A tryptophan, with its broad indole ring, stands out on the helical, largely hydrophobic surface studied here. The target is a phasin domain-containing protein from Rhodobacterales, and the design is a minibinder of 78 residues.

Target sequence: MAKQNTQSAANDIQNLFNAQGVQDAFKTWATMNERMATIFVDAGTRATDIASDTTKEALWNMRELTQTRDDVSEYGNAYTDFMKKQTELLQRAVQSYSAETQKVGSEAAELTSKAGEEISSKVTTAAEGAAQKVQSAAKKAA

Starting binder: LEGLKRMIESYERMEEATKKRIAEKKRQIAEADEGDIAGKIILELQLIGENMSLAMILNALMNLNFPYTILSAIESHN

Computed backbone of the complex, before any changes:
């Protein structure tokens, strides 16, 4: 049987090394989680800007609709022009939102793939180091 | 650990299905008649929903893959 002091010291080193590896993986995960949250916050900020700009233009189009005209027939043209402008505005706003959500999806995919690779690598490295140190300690004791 | 693996596999299936629907919606938009304004708006709204679903699925996968990776490594070297 290997001496208890030697075996206990090897276990202590392995536990410390494993705890360090888990801490490194956790810090990586926490960093990636923060980046994920940033992706969503940035998209929300841009969505708020789109909503604000769209609302302002919609209100300006409403103001234009209510302008006094010299000829009664011009009010029909004004209504048609207003409806066209509001439809085109809605189409642009929806296209802008669609582009933003596509960007969120792409950024999330890149981040999730990168996080998986980095966390797996760090966990593997820590496990390999711990296993090697246990093997070395056992061989010395033998 | 088996439960985590099954959850991850379920989300991976949802990810794949969502990506296929996104590709289909993009094709439909590209093929849509230029005069079909309402149809294009509906397709873009559906695309917004699909891309948000994809982002949520990917976020869930990131948060499931971390504990699965840790627990799998511990079980392998226990």
């Amino acid at each position: 049987m290997a001496k208890q002091n030697t075996q206990s010291a090897a276990n202590d080193i392995q536990n410390l090394f494993n705890a360090q590896g888990v801490q490194d993986a956790f810090k990586t995960w926490a960093t990636m989680n923060e980046r994920m949250a940033t992706i969503f916050v940035d998209a929300g900020t841009r969505a708020t800007d789109i909503a604000s700009d769209t609302t302002k233009e919609a209100l300006w189009n409403m103001r234009e609709l209510t302008q006094t005209r010299d000829d009664v027939s011009e009010y029909g043209n004004a209504y048609t022009d207003f409806m066209k402008k509001q439809t085109e505005l809605l189409q642009r706003a929806v296209q802008s939102y669609s582009a933003e959500t596509q960007k969120v999806g792409s950024e999330a995919a890149e981040l999730t793939s990168k996080a998986g690779e980095e966390i797996s690598s760090k966990v593997t490295t820590a496990a390999e180091g711990a296993a090697q140190k246990v093997q070395s300690a056992a061989k010395k004791a033998a | 650990l088996e439960g985590l693996k099954r959850m991850i596999e379920s989300y991976e299936r949802m990810e794949e299905a969502t990506k296929k629907r996104i590709a289909e919606k993009k094709r439909q938009i590209a093929e849509a008649d230029e005069g079909d304004i309402a149809g294009k708006i509906i397709l873009e709204l559906q695309l917004i929903g699909e891309n948000m679903s994809l982002a949520m699925i990917l976020n869930a996968l990131m948060n499931l893959n971390f504990p699965y990776t840790i627990l799998s490594a511990i079980e392998s070297h226990n």

All structures and outcomes below come from a structural model, so they are plausible predictions that no experiment has checked.

The binder lays its long second helix along the target, reaching from target Leu90 past Phe40 and Trp29 to Ala127. Every change is made in the binder, and each mutant is compared with the parent, the best design so far.

## Mutant 1: Asn59Trp

Asn59, in the second helix, rests against target Met36. What happens when this small amide becomes a tryptophan?

Prediction: The mutant is superior by the score and becomes the parent. Trp59 keeps the contact with target Met36, reaches Ala37 and Phe40, and forms a hydrogen bond with Asn33. The indole probably suits this spot because it covers a hydrophobic patch while still offering a polar NH.

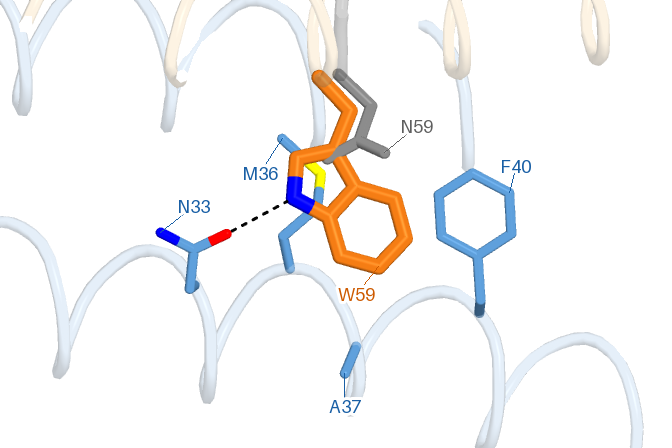
Asn59Trp, with the old side chain in gray, the new one in orange, and target Asn33, Met36, Ala37 and Phe40 in blue. The close-ups each come from a single predicted structure, whose polar contacts are dashed; the text counts only contacts that most of the models share.

## Mutant 2: Thr69Asp

Farther along the helix, Thr69 touches target Val123. How does a negative charge fare here?

Prediction: The score is about level, and the parent stays. Asp69 only grazes target Ile119, Ser120 and Val123, which suggests that the threonine contact contributes little.

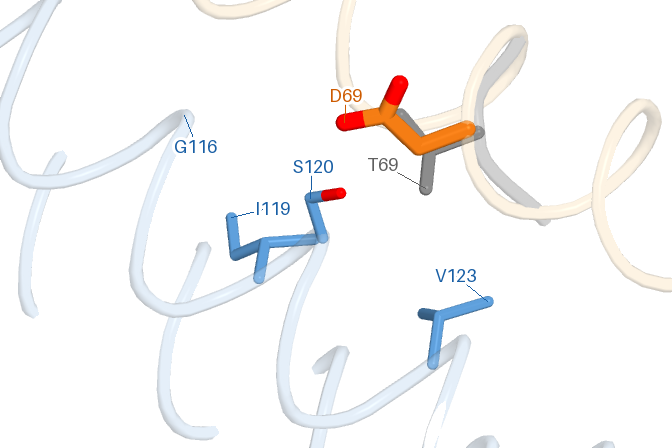
Thr69Asp beside target Gly116, Ile119, Ser120 and Val123.

## Mutant 3: Leu58Met/His77Ile

Leu58 lies against target Ala108 and Ala109, with a backbone hydrogen bond to Thr112. His77, near the binder's C-terminus, meets target Ala127. What do methionine and isoleucine do in their places?

Prediction: Together they are superior by the score, and both are carried forward. Met58 keeps the leucine's interactions and also nestles against target Thr112, while Ile77 adds target Leu16. Binder Met62 trades target Ala115 for Leu111 and Thr112. Broader nonpolar contact may explain the gain, but neither change can be credited alone.

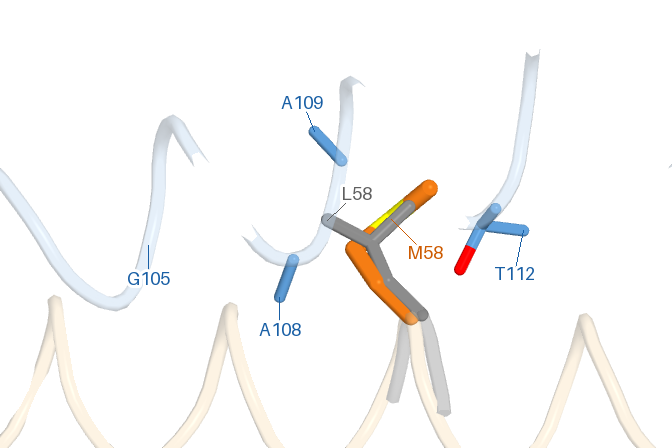
Leu58Met with target Gly105, Ala108, Ala109 and Thr112.

## Mutant 4: Pro67Gly

Pro67 sits in the second helix and makes no lasting contact with the target. Does swapping it for glycine matter?

Prediction: By the score this mutant is far inferior, so proline stays. Gly67 is no more engaged with the target. Binder Ile70 gains target Phe26, but Met62 loses target Leu111 and Ile77 loses target Ala127. Proline restricts the backbone where glycine frees it, so it may hold this end of the helix in a useful shape.

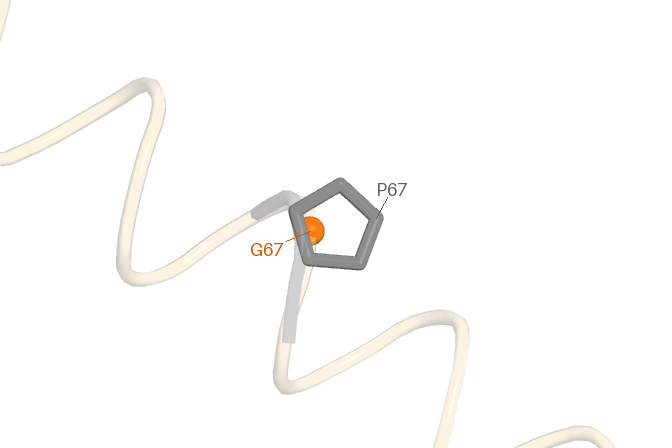
Pro67Gly, with no target residue near enough to draw.

## Mutant 5: Met56Phe

Met56, in the middle of the second helix, brushes target Phe40. What comes of putting one aromatic ring beside another?

Prediction: Mutant and parent score much alike, and Met56 is kept. Phe56 makes fuller contact with target Phe40, yet that brings no evident benefit.

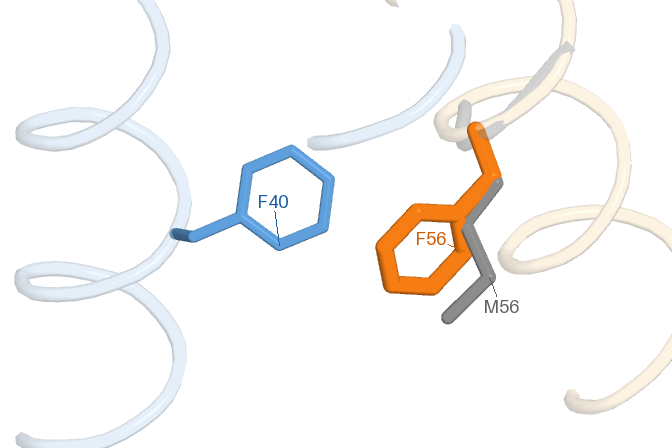
Met56Phe next to target Phe40.

## Mutant 6: Lys26Phe

Lys26 belongs to the first helix and just reaches target Gln102. How does phenylalanine compare?

Prediction: The result is far inferior by the score and is set aside. The model can no longer place the binder on the target with confidence. A rigid hydrophobic ring may fit this polar edge poorly, though so faint an original contact hardly explains the size of the loss.

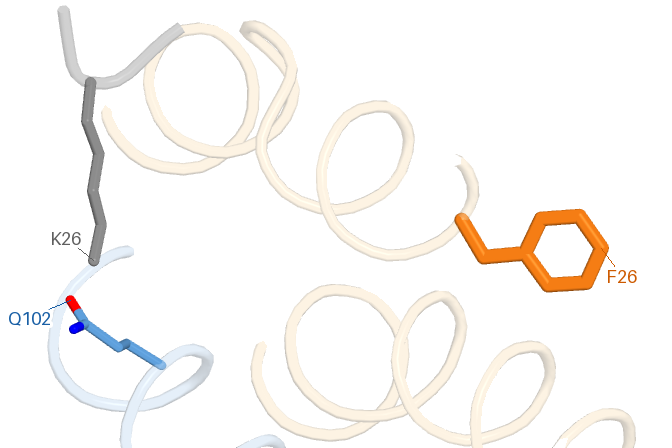
Lys26Phe, laid onto the parent's pose, near target Gln102.

## Mutant 7: Asn51Leu

Asn51, in the second helix, lies against target Thr101 and Gln102. What if a nonpolar side chain of similar size takes over?

Prediction: Leucine proves far inferior by the score, and Asn51 remains. Leu51 touches the same target residues, but contacts shift elsewhere. Binder Glu44 loses target Gln95, Ala55 loses target Val104, and Met58 loses its hydrogen bond, while Trp59 and Met62 pick up new neighbours. The amide probably suits its polar surroundings better.

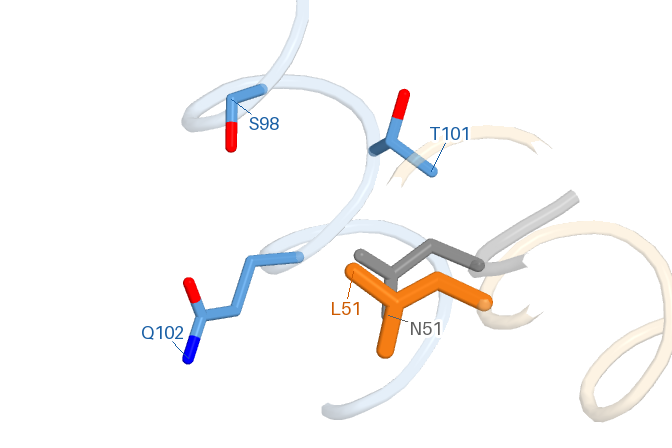
Asn51Leu among target Ser98, Thr101 and Gln102.

## Mutant 8: Leu61Tyr

Leu61, also in the second helix, skims target Thr112. What is the effect of a larger, aromatic side chain?

Prediction: The score marks the mutant as far inferior, leaving the parent in place. Tyr61 finds no stable partner on the target. Binder Met58 loses target Ala108 and its hydrogen bond to Thr112, and Met62 exchanges target Asn33 for Ala115. Leucine may help to position these neighbours.

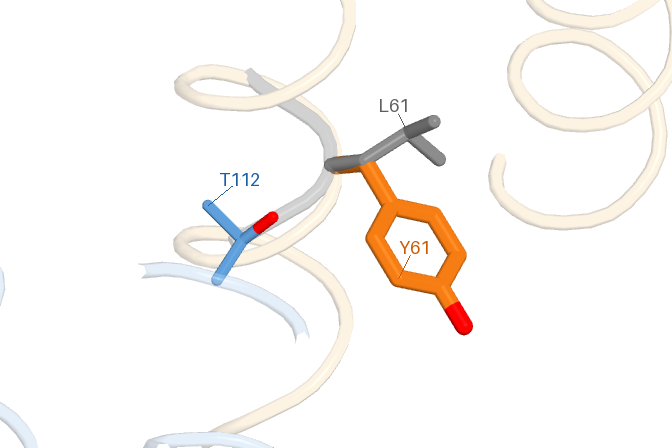
Leu61Tyr near target Thr112.

## Mutant 9: Ala55Val

Ala55 faces target Phe40 and Val104 from the centre of the interface. What follows from making it slightly bulkier?

Prediction: Valine is inferior by the score and is not kept. It adds target Ala108, and binder Met62 gains target Ala115 and Gly116. However, Met58 loses its hold on target Thr112, and Trp59 loses target Ala37. The branched side chain probably nudges the helix out of its close fit.

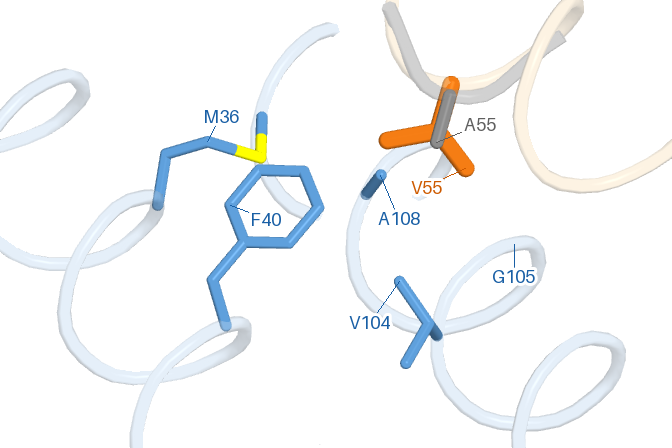
Ala55Val with target Met36, Phe40, Val104, Gly105 and Ala108.

## Mutant 10: Met62Lys

Met62 is surrounded by target Met32, Asn33, Met36, Leu111 and Thr112. How does lysine, similarly long and flexible, perform here?

Prediction: It is far inferior by the score, and methionine stays. No reliable arrangement of the complex emerges. The likely cause is the cost of burying a charge in a mostly hydrophobic pocket with no acidic partner.

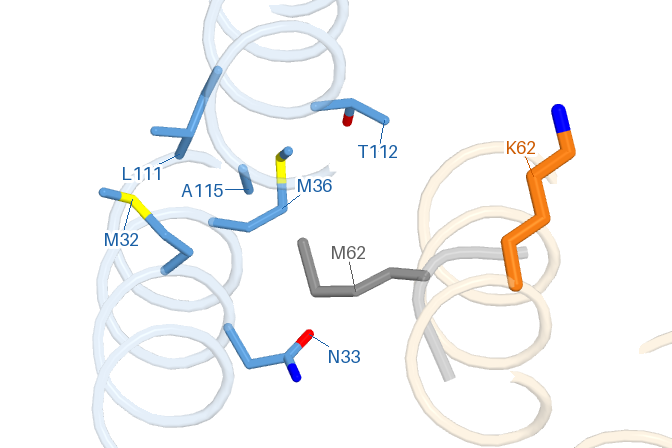
Met62Lys amid target Met32, Asn33, Met36, Leu111, Thr112 and Ala115.

## Mutant 11: Ala55Leu/Phe66Ile

Ala55 touches target Phe40 and Val104, while Phe66 sits among target Ala25, Phe26, Trp29 and Ile119. What happens when the first grows and the second shrinks?

Prediction: The pair comes out far inferior by the score, and neither change is retained. The binder's placement becomes uncertain. Leucine may crowd position 55, as valine seems to, and isoleucine may fill the aromatic pocket poorly, but the two effects cannot be separated.

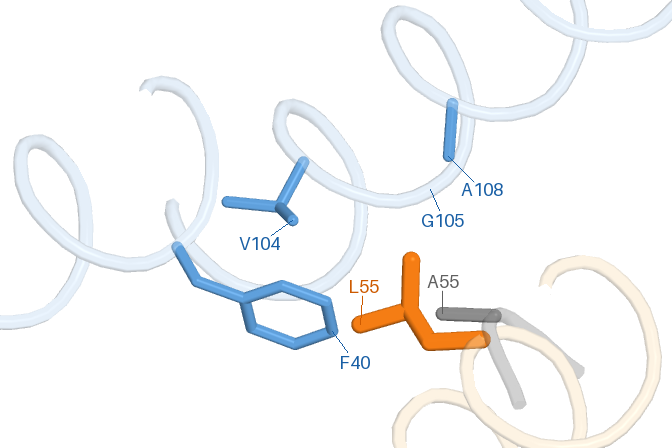
Ala55Leu facing target Phe40, Val104, Gly105 and Ala108.

## Mutant 12: Met14Lys

Met14, in the first helix, has no regular contact with the target. Does a charge here make a difference?

Prediction: This mutant is superior by the score and takes over as parent. Lys14 also stays clear of the target, so contacts do not explain the gain. Lysine may simply suit the binder's own helix or surface better.

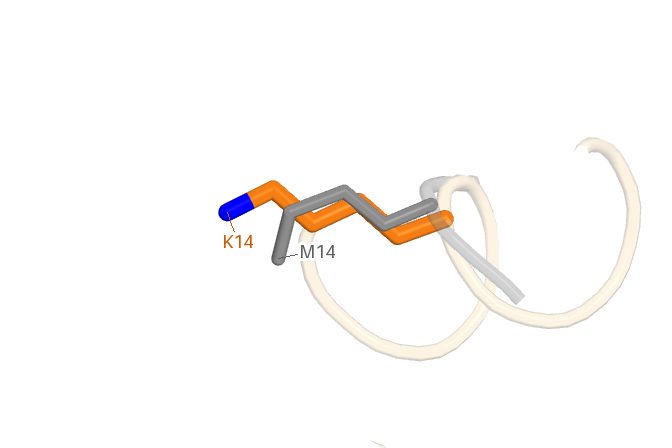
Met14Lys, with no target residue within drawing range.

## Mutant 13: Leu61Asp/Ile77Val

Leu61 lightly touches target Thr112, and in the current parent Ile77 leans on target Phe17. How do aspartate and valine fare together?

Prediction: By the score they are inferior, and both are dropped. Asp61 does not engage the target, and Val77 meets target Ala127 instead of Phe17. Binder Met58 lets go of target Thr112, and Met62 swaps target Asn33 for Gly116. The losses resemble those with Tyr61, hinting at a supporting role for leucine, although either change could be responsible.

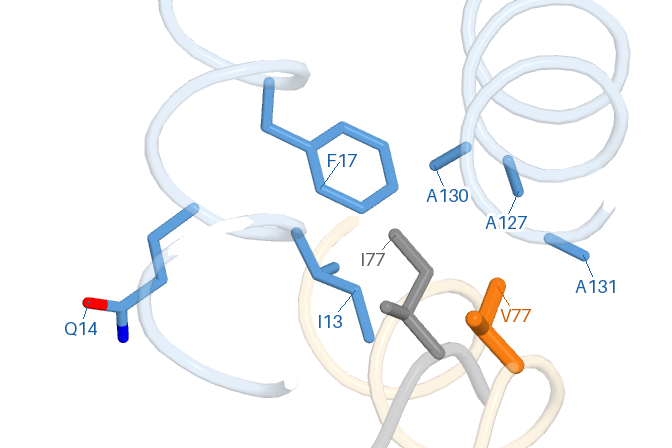
Ile77Val with target Ile13, Gln14, Phe17, Ala127, Ala130 and Ala131.

## Mutant 14: Ile74Val

Ile74, late in the second helix, also contacts target Phe17. What does removing one carbon do?

Prediction: The score hardly moves, so the parent is unchanged. Val74 no longer keeps in touch with the target, suggesting that this peripheral contact is dispensable.

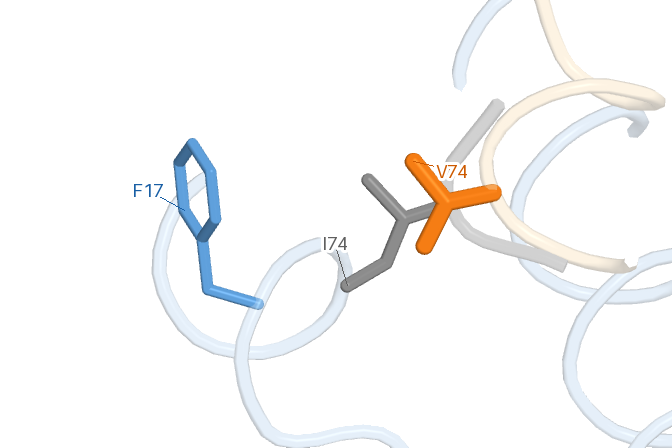
Ile74Val near target Phe17.

## Mutant 15: Asn51Leu

Asn51 still sits against target Thr101 and Gln102. How does leucine fare now that the parent carries Lys14?

Prediction: Once again it is far inferior by the score and is discarded. Leu51 keeps both neighbours, binder Lys26 forms a hydrogen bond with target Gln102, and Ile37 reaches target Thr87. Yet Glu44 loses packing against target Gln95 and Ser98, and Met62 loses target Leu111. The repeated result strengthens the inference that asparagine helps seat this polar stretch.

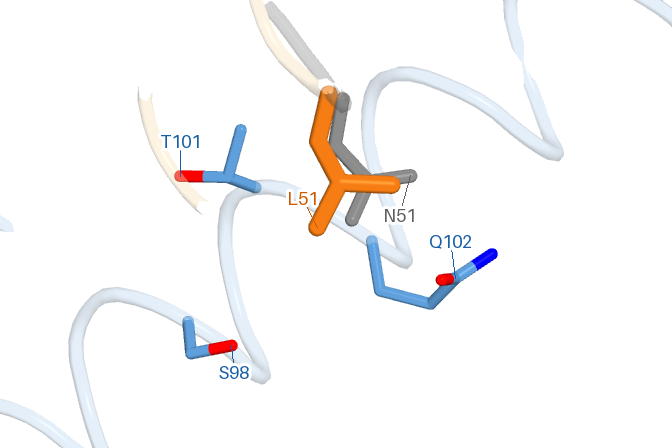
Asn51Leu in the Lys14 background, with target Ser98, Thr101 and Gln102.

## Mutant 16: Glu44Gly/Ala55Lys

Early in the second helix, Glu44 lies along target Val94, Gln95 and Ser98 and forms a hydrogen bond with that serine. Ala55 faces target Phe40 and Val104. What results from glycine at the first position and lysine at the second?

Prediction: A far inferior score rules out the pair, and the model settles on no trustworthy complex. Glycine removes the hydrogen-bonding side chain and may loosen the helix, while lysine brings bulk and charge to a tight nonpolar spot. Either could account for the loss.

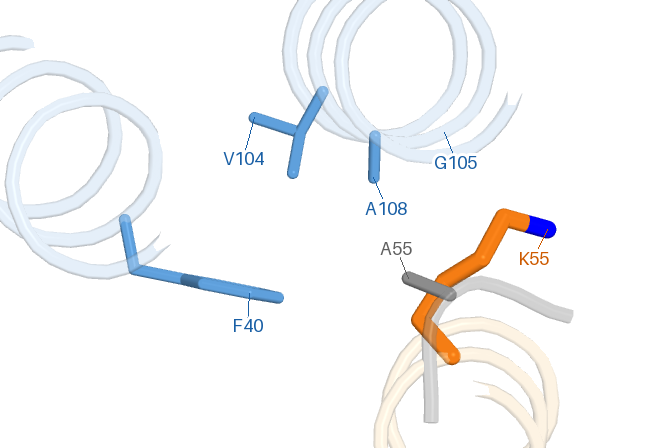
Ala55Lys opposite target Phe40, Val104, Gly105 and Ala108.

## Mutant 17: Ala32Val

Ala32 lies in the loop between the binder's helices, without a persistent target contact. What does valine do there?

Prediction: The two designs are roughly tied by the score, and alanine stays. Val32 likewise remains off the interface, and the loop appears to tolerate it.

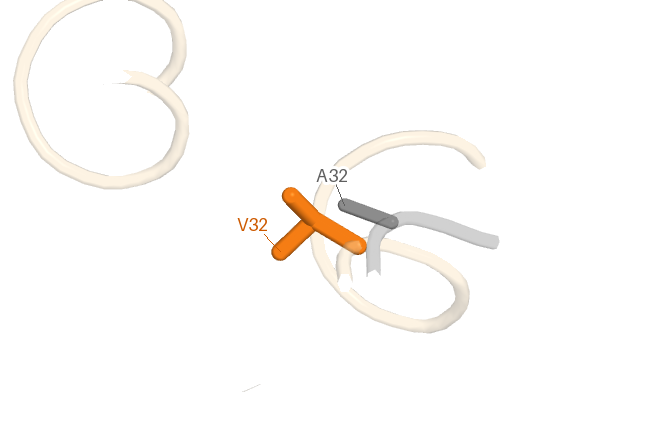
Ala32Val, with no target residue close enough to show.

## What the target favors

The best design is mutant 12, which carries Met14Lys/Leu58Met/Asn59Trp/His77Ile. It is far superior to the starting binder by the score, and its interface is predicted with confidence.

Final binder: LEGLKRMIESYERKEEATKKRIAEKKRQIAEADEGDIAGKIILELQLIGENMSLAMIMWALMNLNFPYTILSAIESIN

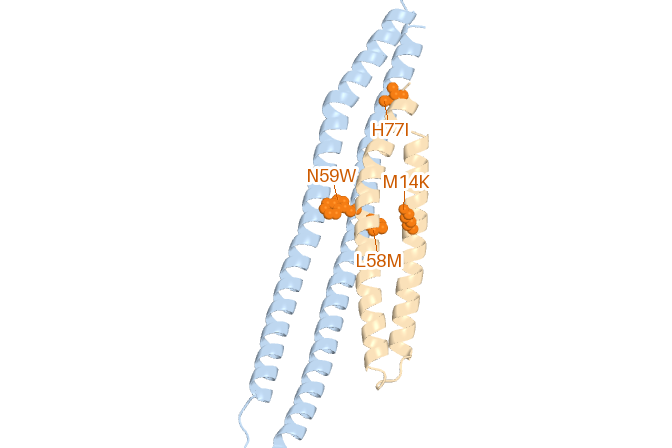
The whole final complex, with the target in pale blue, the binder in pale orange, and side chains that differ from the start as orange spheres.

The predictions favor a long helix with a hydrophobic centre. Binder position 59 suits a tryptophan that covers target Met36, Ala37 and Phe40 and bonds to Asn33. Position 62 needs an uncharged side chain such as methionine, and position 55 does best as a small alanine. Binder Phe66 fills the pocket beside target Trp29, and Met58 and Ile77 help as a pair, though none of these three is tested alone.

Polar neighbours on the target appear to call for polar partners. The predictions favor keeping binder Asn51 by target Thr101 and Gln102, and the best design retains Glu44 and Asn63, which form hydrogen bonds with target Ser98 and Trp29. Away from the main contacts, they favor Lys14, Lys26, Leu61 and Pro67, while the changes tried at 32, 56, 69 and 74 make little difference.

The changes to avoid are bulk at 55, charge at 62, leucine at 51, aromatic rings at 26 and 61, and glycine at 67. An added contact is expected to help only if the rest of the helix keeps its fit.